The target was glutaminyl-tRNA synthetase from Flavobacterium, in a sequence that may represent a single domain. Its site combined strands bearing hydrophobic residues and lysines with loops rich in aspartate.

Target sequence: MKNILFLVALLLSLNVVAQEKKKQIKNQIVEASCGQCQFGLKDRGCDLAIRLDNKAYYLVGTTIDDHGDSHAKDGFCNAIRKAKVSGTVKNGKFLVKNFALIP

Starting nanobody (VHH) sequence: QVQLVESGGGMVQPGGSLRLSCAASGFTFSDYYMSWVRRAPGKGPEWVSTIHPDGDITSYAESVEGRFTISRDNAKNTLYLQMNSLKPEDTALYYCAKPKDSDSARGRSYWGQGTQVTVSS

All structures and outcomes described here were computed, and none was measured. Numbering runs sequentially along each chain rather than by an antibody scheme, and residues belong to the binder unless marked as the target's.

## Design 1: Tyr32Val and Ser109Tyr

The predicted interaction suffered when Tyr32Val in CDR1 and Ser109Tyr in CDR3 were made in the starting design. Tyr32 had no lasting contact, whereas Ser109 had hydrogen-bonded to target Thr63 and, through its backbone, to target Asp65. The variant could not be placed reliably, so the cause remained unclear.

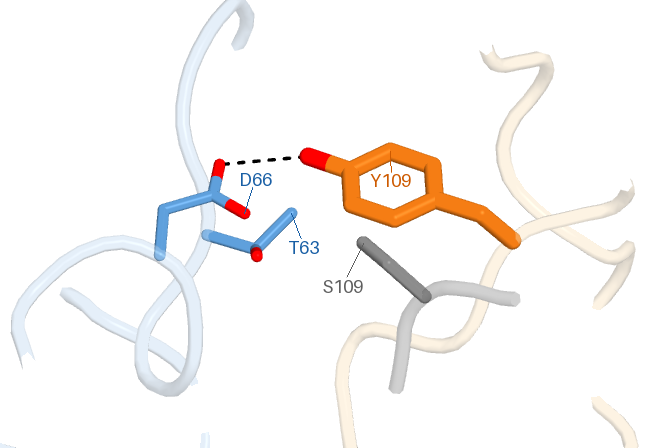
Ser109Tyr is shown near target Thr63 and Asp66, with the old side chain gray, the new one orange and target residues blue. Dashes in these pictures mark polar contacts in a single prediction; the description keeps to bonds found in a majority of the models.

## Design 2: Tyr33Arg and Arg106Ser

With Tyr33Arg in CDR1 and Arg106Ser in CDR3, modelled affinity worsened. Tyr33 had rested against target Val60, and Arg106 had formed a salt bridge with target Asp47. No dependable complex emerged, and losing either interaction could have been responsible.

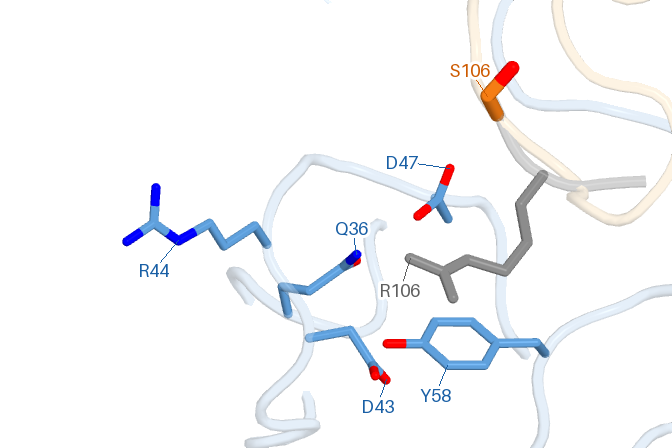
Arg106Ser is shown with target Asp43, Asp47 and Tyr58.

## Design 3: Ser104Pro

The Ser104Pro variant was predicted to gain affinity and became the running best. In CDR3, Ser104 had lacked a steady partner, but proline lay against target Val60. Ala105 moved from that valine to target Lys93, Asp103 gained a salt bridge to the same lysine, and Arg106 hydrogen-bonded to the backbone of target Arg44. The rigid, nonpolar ring probably both suited the valine and organized the loop.

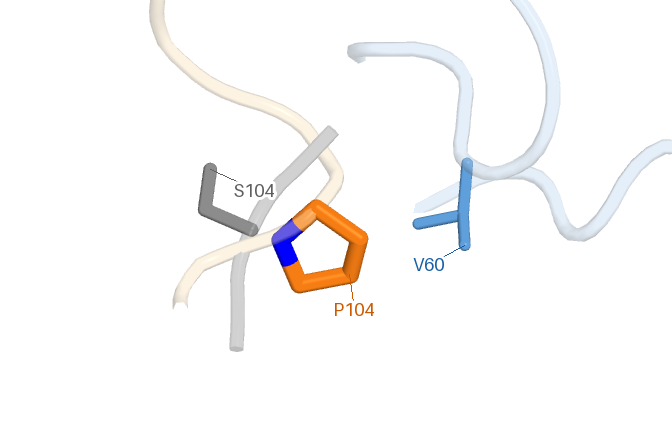
Ser104Pro is shown beside target Val60.

## Design 4: Ala105Arg and Gly107His

The computed interaction weakened with the CDR3 swaps Ala105Arg and Gly107His. Arg105 left target Lys93 for salt bridges with target Asp43 and Asp47, while His107 met target Thr63 in place of glycine's backbone hydrogen bond to target Asp47. The Asp103 salt bridge and hydrogen bonds from Thr58 and Arg106 also disappeared, suggesting that the rearrangement cost more than the new charge pairs returned.

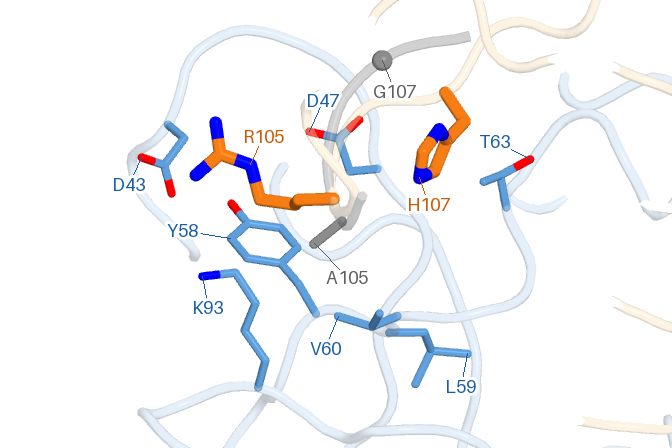
Ala105Arg and Gly107His are shown with target Asp43, Asp47, Thr63 and Lys93.

## Design 5: Ser59Tyr and Arg108Phe

After Ser59Tyr in CDR2 and Arg108Phe in CDR3, predicted affinity worsened sharply. Ser59 had sat against target Val96 and Lys97, and Arg108 had paired with target Asp65. Crowding by tyrosine and loss of the positive charge were both plausible causes, but there was no trustworthy pose to distinguish them.

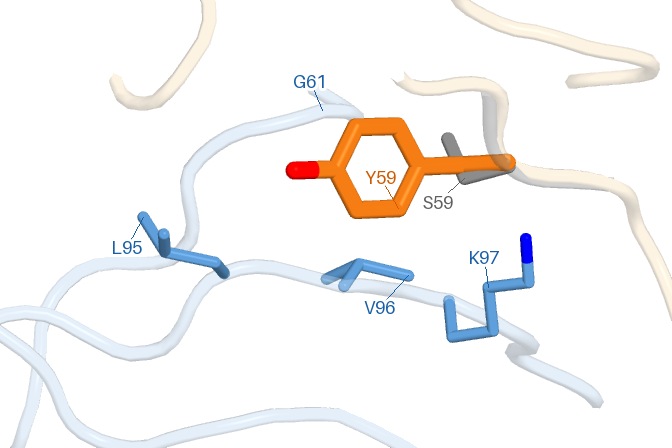
Ser59Tyr, overlaid on the earlier pose, is shown with target Leu95, Val96 and Lys97.

## Design 6: Pro104Gly and Ala105Pro

The variant carrying Pro104Gly and Ala105Pro was expected to lose a great deal of affinity. Pro105 took over the contact with target Val60, Gly104 found no stable partner, and both Asp103 and residue 105 lost target Lys93. Shifting the proline and leaving a flexible glycine behind may have altered the shape of CDR3.

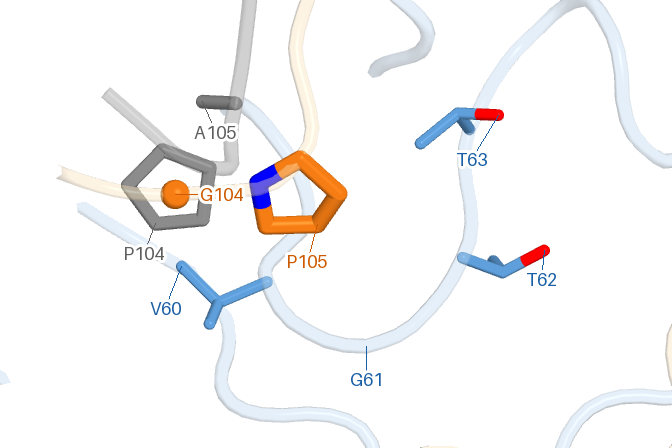
Pro104Gly and Ala105Pro are shown near target Val60 to Thr63, with the old binder overlaid on the new pose.

## Design 7: Arg106Gln and Ser109Leu

The modelled interaction suffered heavily under Arg106Gln and Ser109Leu in CDR3. Arg106 had engaged target Asp47 and the backbone of target Arg44, while Ser109 had only grazed target Thr63 and Asp65. The new binding mode was uncertain, though removing a positive charge and adding a hydrophobic group both seemed ill suited to these acidic loops.

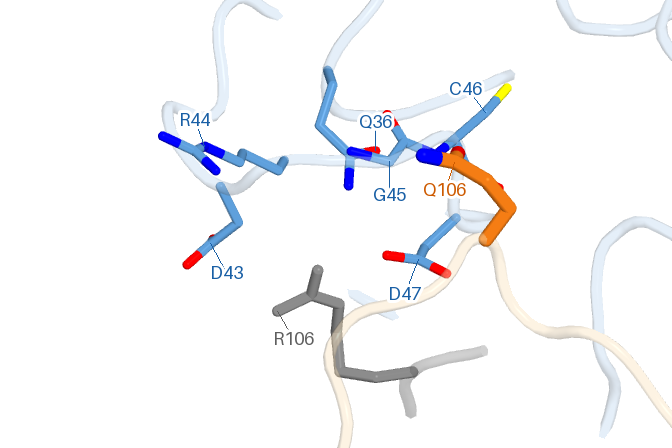
Arg106Gln, overlaid on the earlier pose, is shown with target Asp43, Arg44 and Asp47.

## Design 8: Ala105Pro

With Ala105Pro alone, computed affinity fell. Residue 105 moved from target Lys93 to target Val60, displacing Pro104, and the Asp103 salt bridge was lost. Alanine apparently allowed a loop arrangement that proline did not. The steeper drop in design 6 suggested that removing Pro104 had added a cost there.

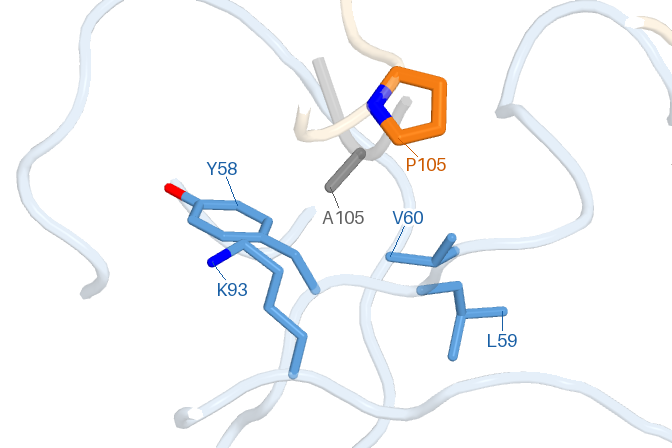
Ala105Pro is shown with target Tyr58, Val60 and Lys93.

## Design 9: Ser109Val

The Ser109Val variant was predicted to bind far more weakly. Serine's marginal contacts with target Thr63 and Asp65 did not account for so large a change, and the variant had no reliable pose. A branched, nonpolar side chain may have been a poor match for this polar patch.

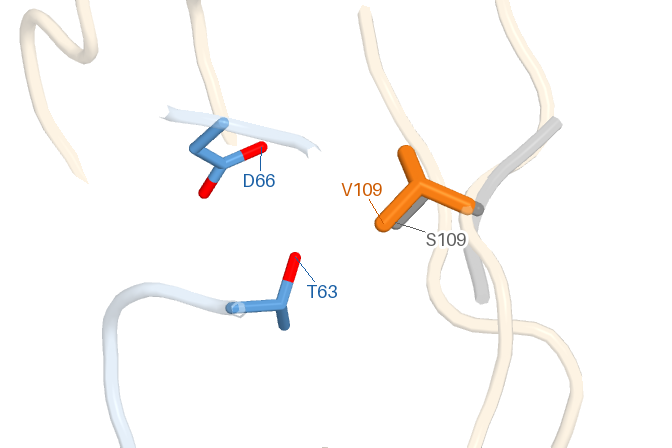
Ser109Val is shown with target Thr63 and Asp66.

## Design 10: Ile57Glu and Ser109Arg

The predicted interaction benefited greatly from Ile57Glu in CDR2 and Ser109Arg in CDR3, which joined Pro104 in the running best. Where serine had hardly reached the surface, Arg109 lay along target Thr63 and formed a salt bridge with target Asp66. Glu57 merely brushed target Leu95, and isoleucine had made no steady contact.

Elsewhere, framework Pro45 gained a backbone hydrogen bond with target Gly68 and Arg106 met target Tyr58, while Val37 lost target Asp66. The new charge pair was the likelier source of the gain, although the two swaps were not separated here.

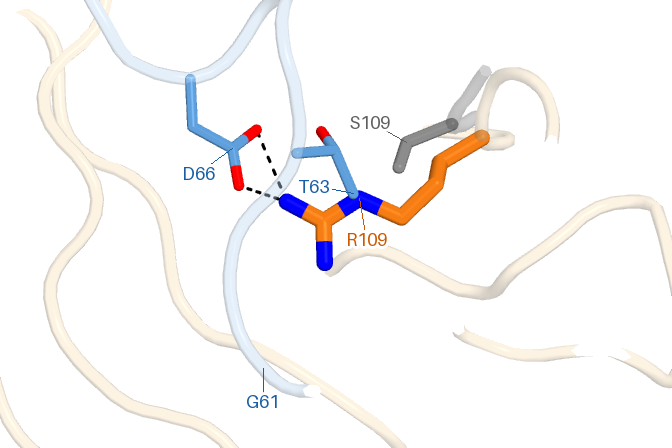
Ser109Arg is shown with target Gly61, Thr63 and Asp66.

## Design 11: Glu57Phe and Arg109Tyr

Following Glu57Phe and Arg109Tyr, modelled affinity dropped steeply. No convincing complex was obtained. Tyrosine could not reproduce arginine's salt bridge to target Asp66, but the bulky phenylalanine, replacing a light contact with target Leu95, may also have contributed.

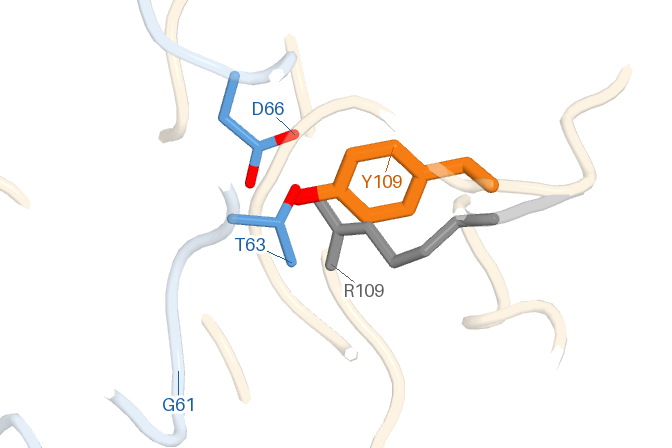
Arg109Tyr, overlaid on the earlier pose, is shown with target Gly61, Thr63 and Asp66.

## Design 12: Arg109Gln

The Arg109Gln variant was expected to lose affinity. Glutamine stayed against target Thr63 and hydrogen-bonded to it, and framework Glu46 gained a backbone hydrogen bond with target Asp66, but the salt bridge to that aspartate was gone. This single swap suggested that charge at position 109 added something that polarity alone could not.

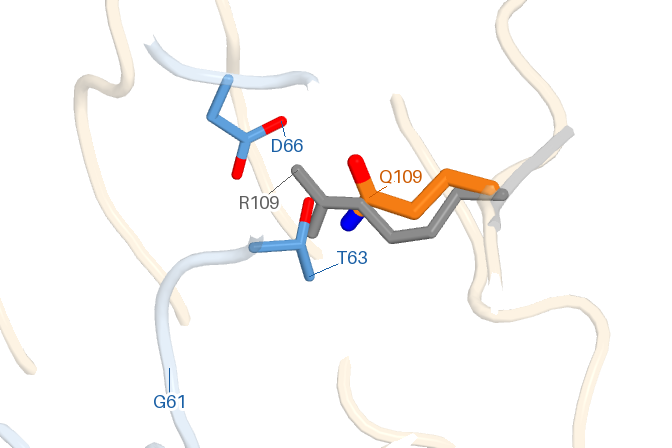
Arg109Gln is shown with target Gly61, Thr63 and Asp66.

## Design 13: Thr50Ile

The computed interaction suffered severely with Thr50Ile in CDR2. Threonine had hydrogen-bonded to the backbone of target Gly61, whereas isoleucine, lacking a hydroxyl, settled on target Val60. Tyr33 lost that valine and Pro45 lost target Gly68. New contacts, including a salt bridge from Glu57 to target Lys90, did not compensate, suggesting that the hydroxyl helped to seat the binder.

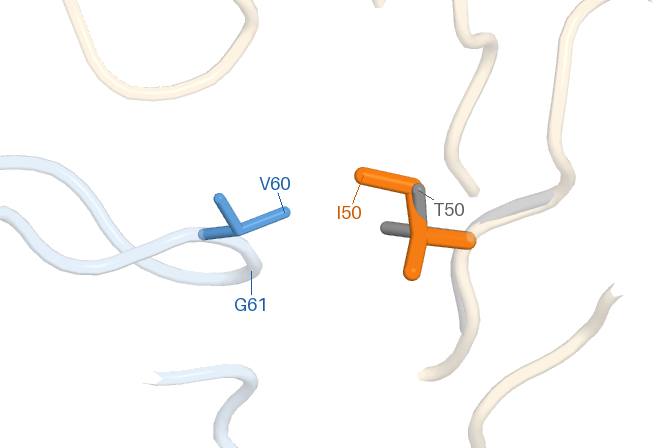
Thr50Ile is shown with target Val60 and Gly61, with the old binder overlaid on the new pose.

## Design 14: Pro104Asp

With Pro104Asp in CDR3, predicted affinity worsened greatly. Aspartate gave up proline's contact with target Val60 and paired with target Lys93, which Asp103 and Ala105 both lost. Arg106 left target Asp43 and approached the like charge of that lysine. The swap appeared to trade one salt bridge for another at the expense of nonpolar contact and loop shape.

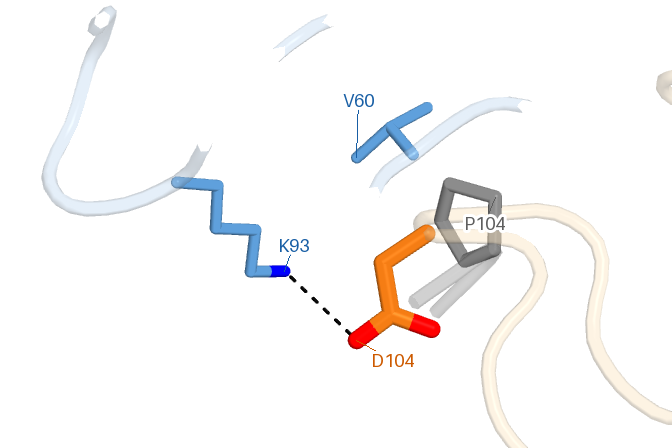
Pro104Asp is shown with target Val60 and Lys93.

## Design 15: Ser59Ala and Arg106Asn

The variant with Ser59Ala and Arg106Asn was predicted to lose affinity. Ala59 preserved serine's contacts with target Val96 and Lys97. The short, neutral Asn106 scarcely reached target Asp47, forfeiting arginine's salt bridges to target Asp43 and Asp47, and neighbouring Gly107 and Arg108 also lost contacts. This pointed toward position 106 without isolating it.

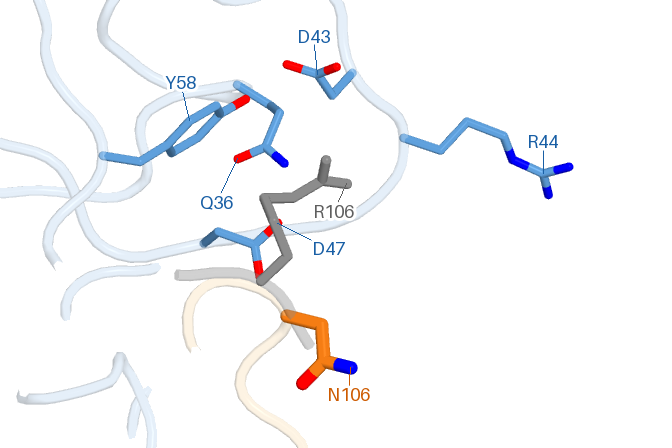
Arg106Asn is shown with target Asp43, Arg44, Asp47 and Tyr58.

## Design 16: Ser59Ile and Arg106Leu

The modelled interaction was much weaker with Ser59Ile and Arg106Leu. Leucine offered no charge to target Asp43 and Asp47, and isoleucine may have crowded target Val96 and Lys97. Both explanations remained tentative because the variant's position on the target was unresolved.

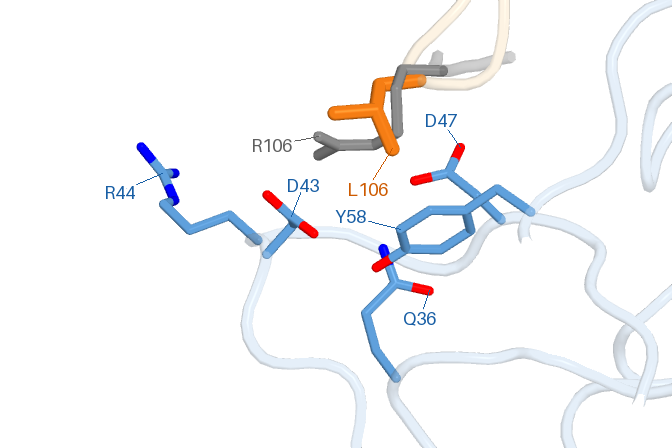
Arg106Leu is shown with target Asp43, Arg44, Asp47 and Tyr58.

## Final design and target preferences

Design 10 was the best overall, carrying Ile57Glu, Ser104Pro and Ser109Arg. Its interface was modelled with confidence, and its predicted binding was far better than that of the start.

Final sequence: QVQLVESGGGMVQPGGSLRLSCAASGFTFSDYYMSWVRRAPGKGPEWVSTIHPDGDETSYAESVEGRFTISRDNAKNTLYLQMNSLKPEDTALYYCAKPKDSDPARGRRYWGQGTQVTVSS

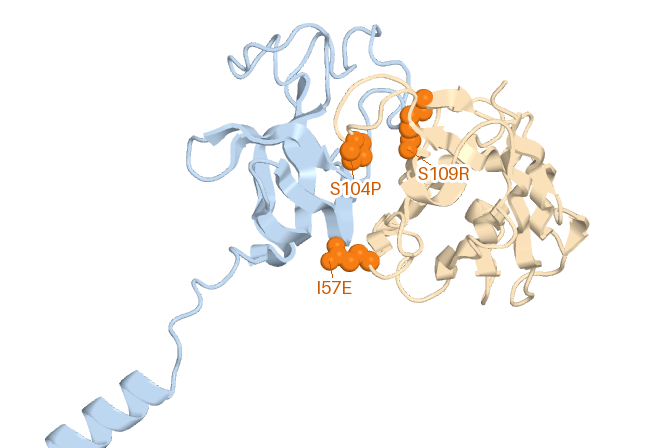
The final complex is shown with the target pale blue, the binder pale orange and the side chains changed from the start as orange spheres.

The predictions favored a CDR3 that matched the target's charges. Long, positive side chains faced the acidic loops: Arg106 paired with target Asp43 and Asp47, Arg108 with target Asp65, and Arg109 with target Asp66. Rigid, nonpolar Pro104 joined Tyr33 on target Val60, while acidic Asp103 and small Ala105 met target Lys93.

The favored interface also kept a small hydroxyl side chain at position 50 for the backbone of target Gly61, and a small residue at position 59, although the latter was never varied alone. Framework Pro45, Trp47, Tyr60, Glu62 and Glu65 supplied packing and polar contacts but were not tested, and Glu57 had no established role.

The predictions argued against neutral replacements for the CDR3 arginines, most directly at position 109, and against isoleucine at 50, glycine or aspartate at 104, and proline at 105. Added salt bridges did not improve predicted binding when they came at the expense of the existing contact network.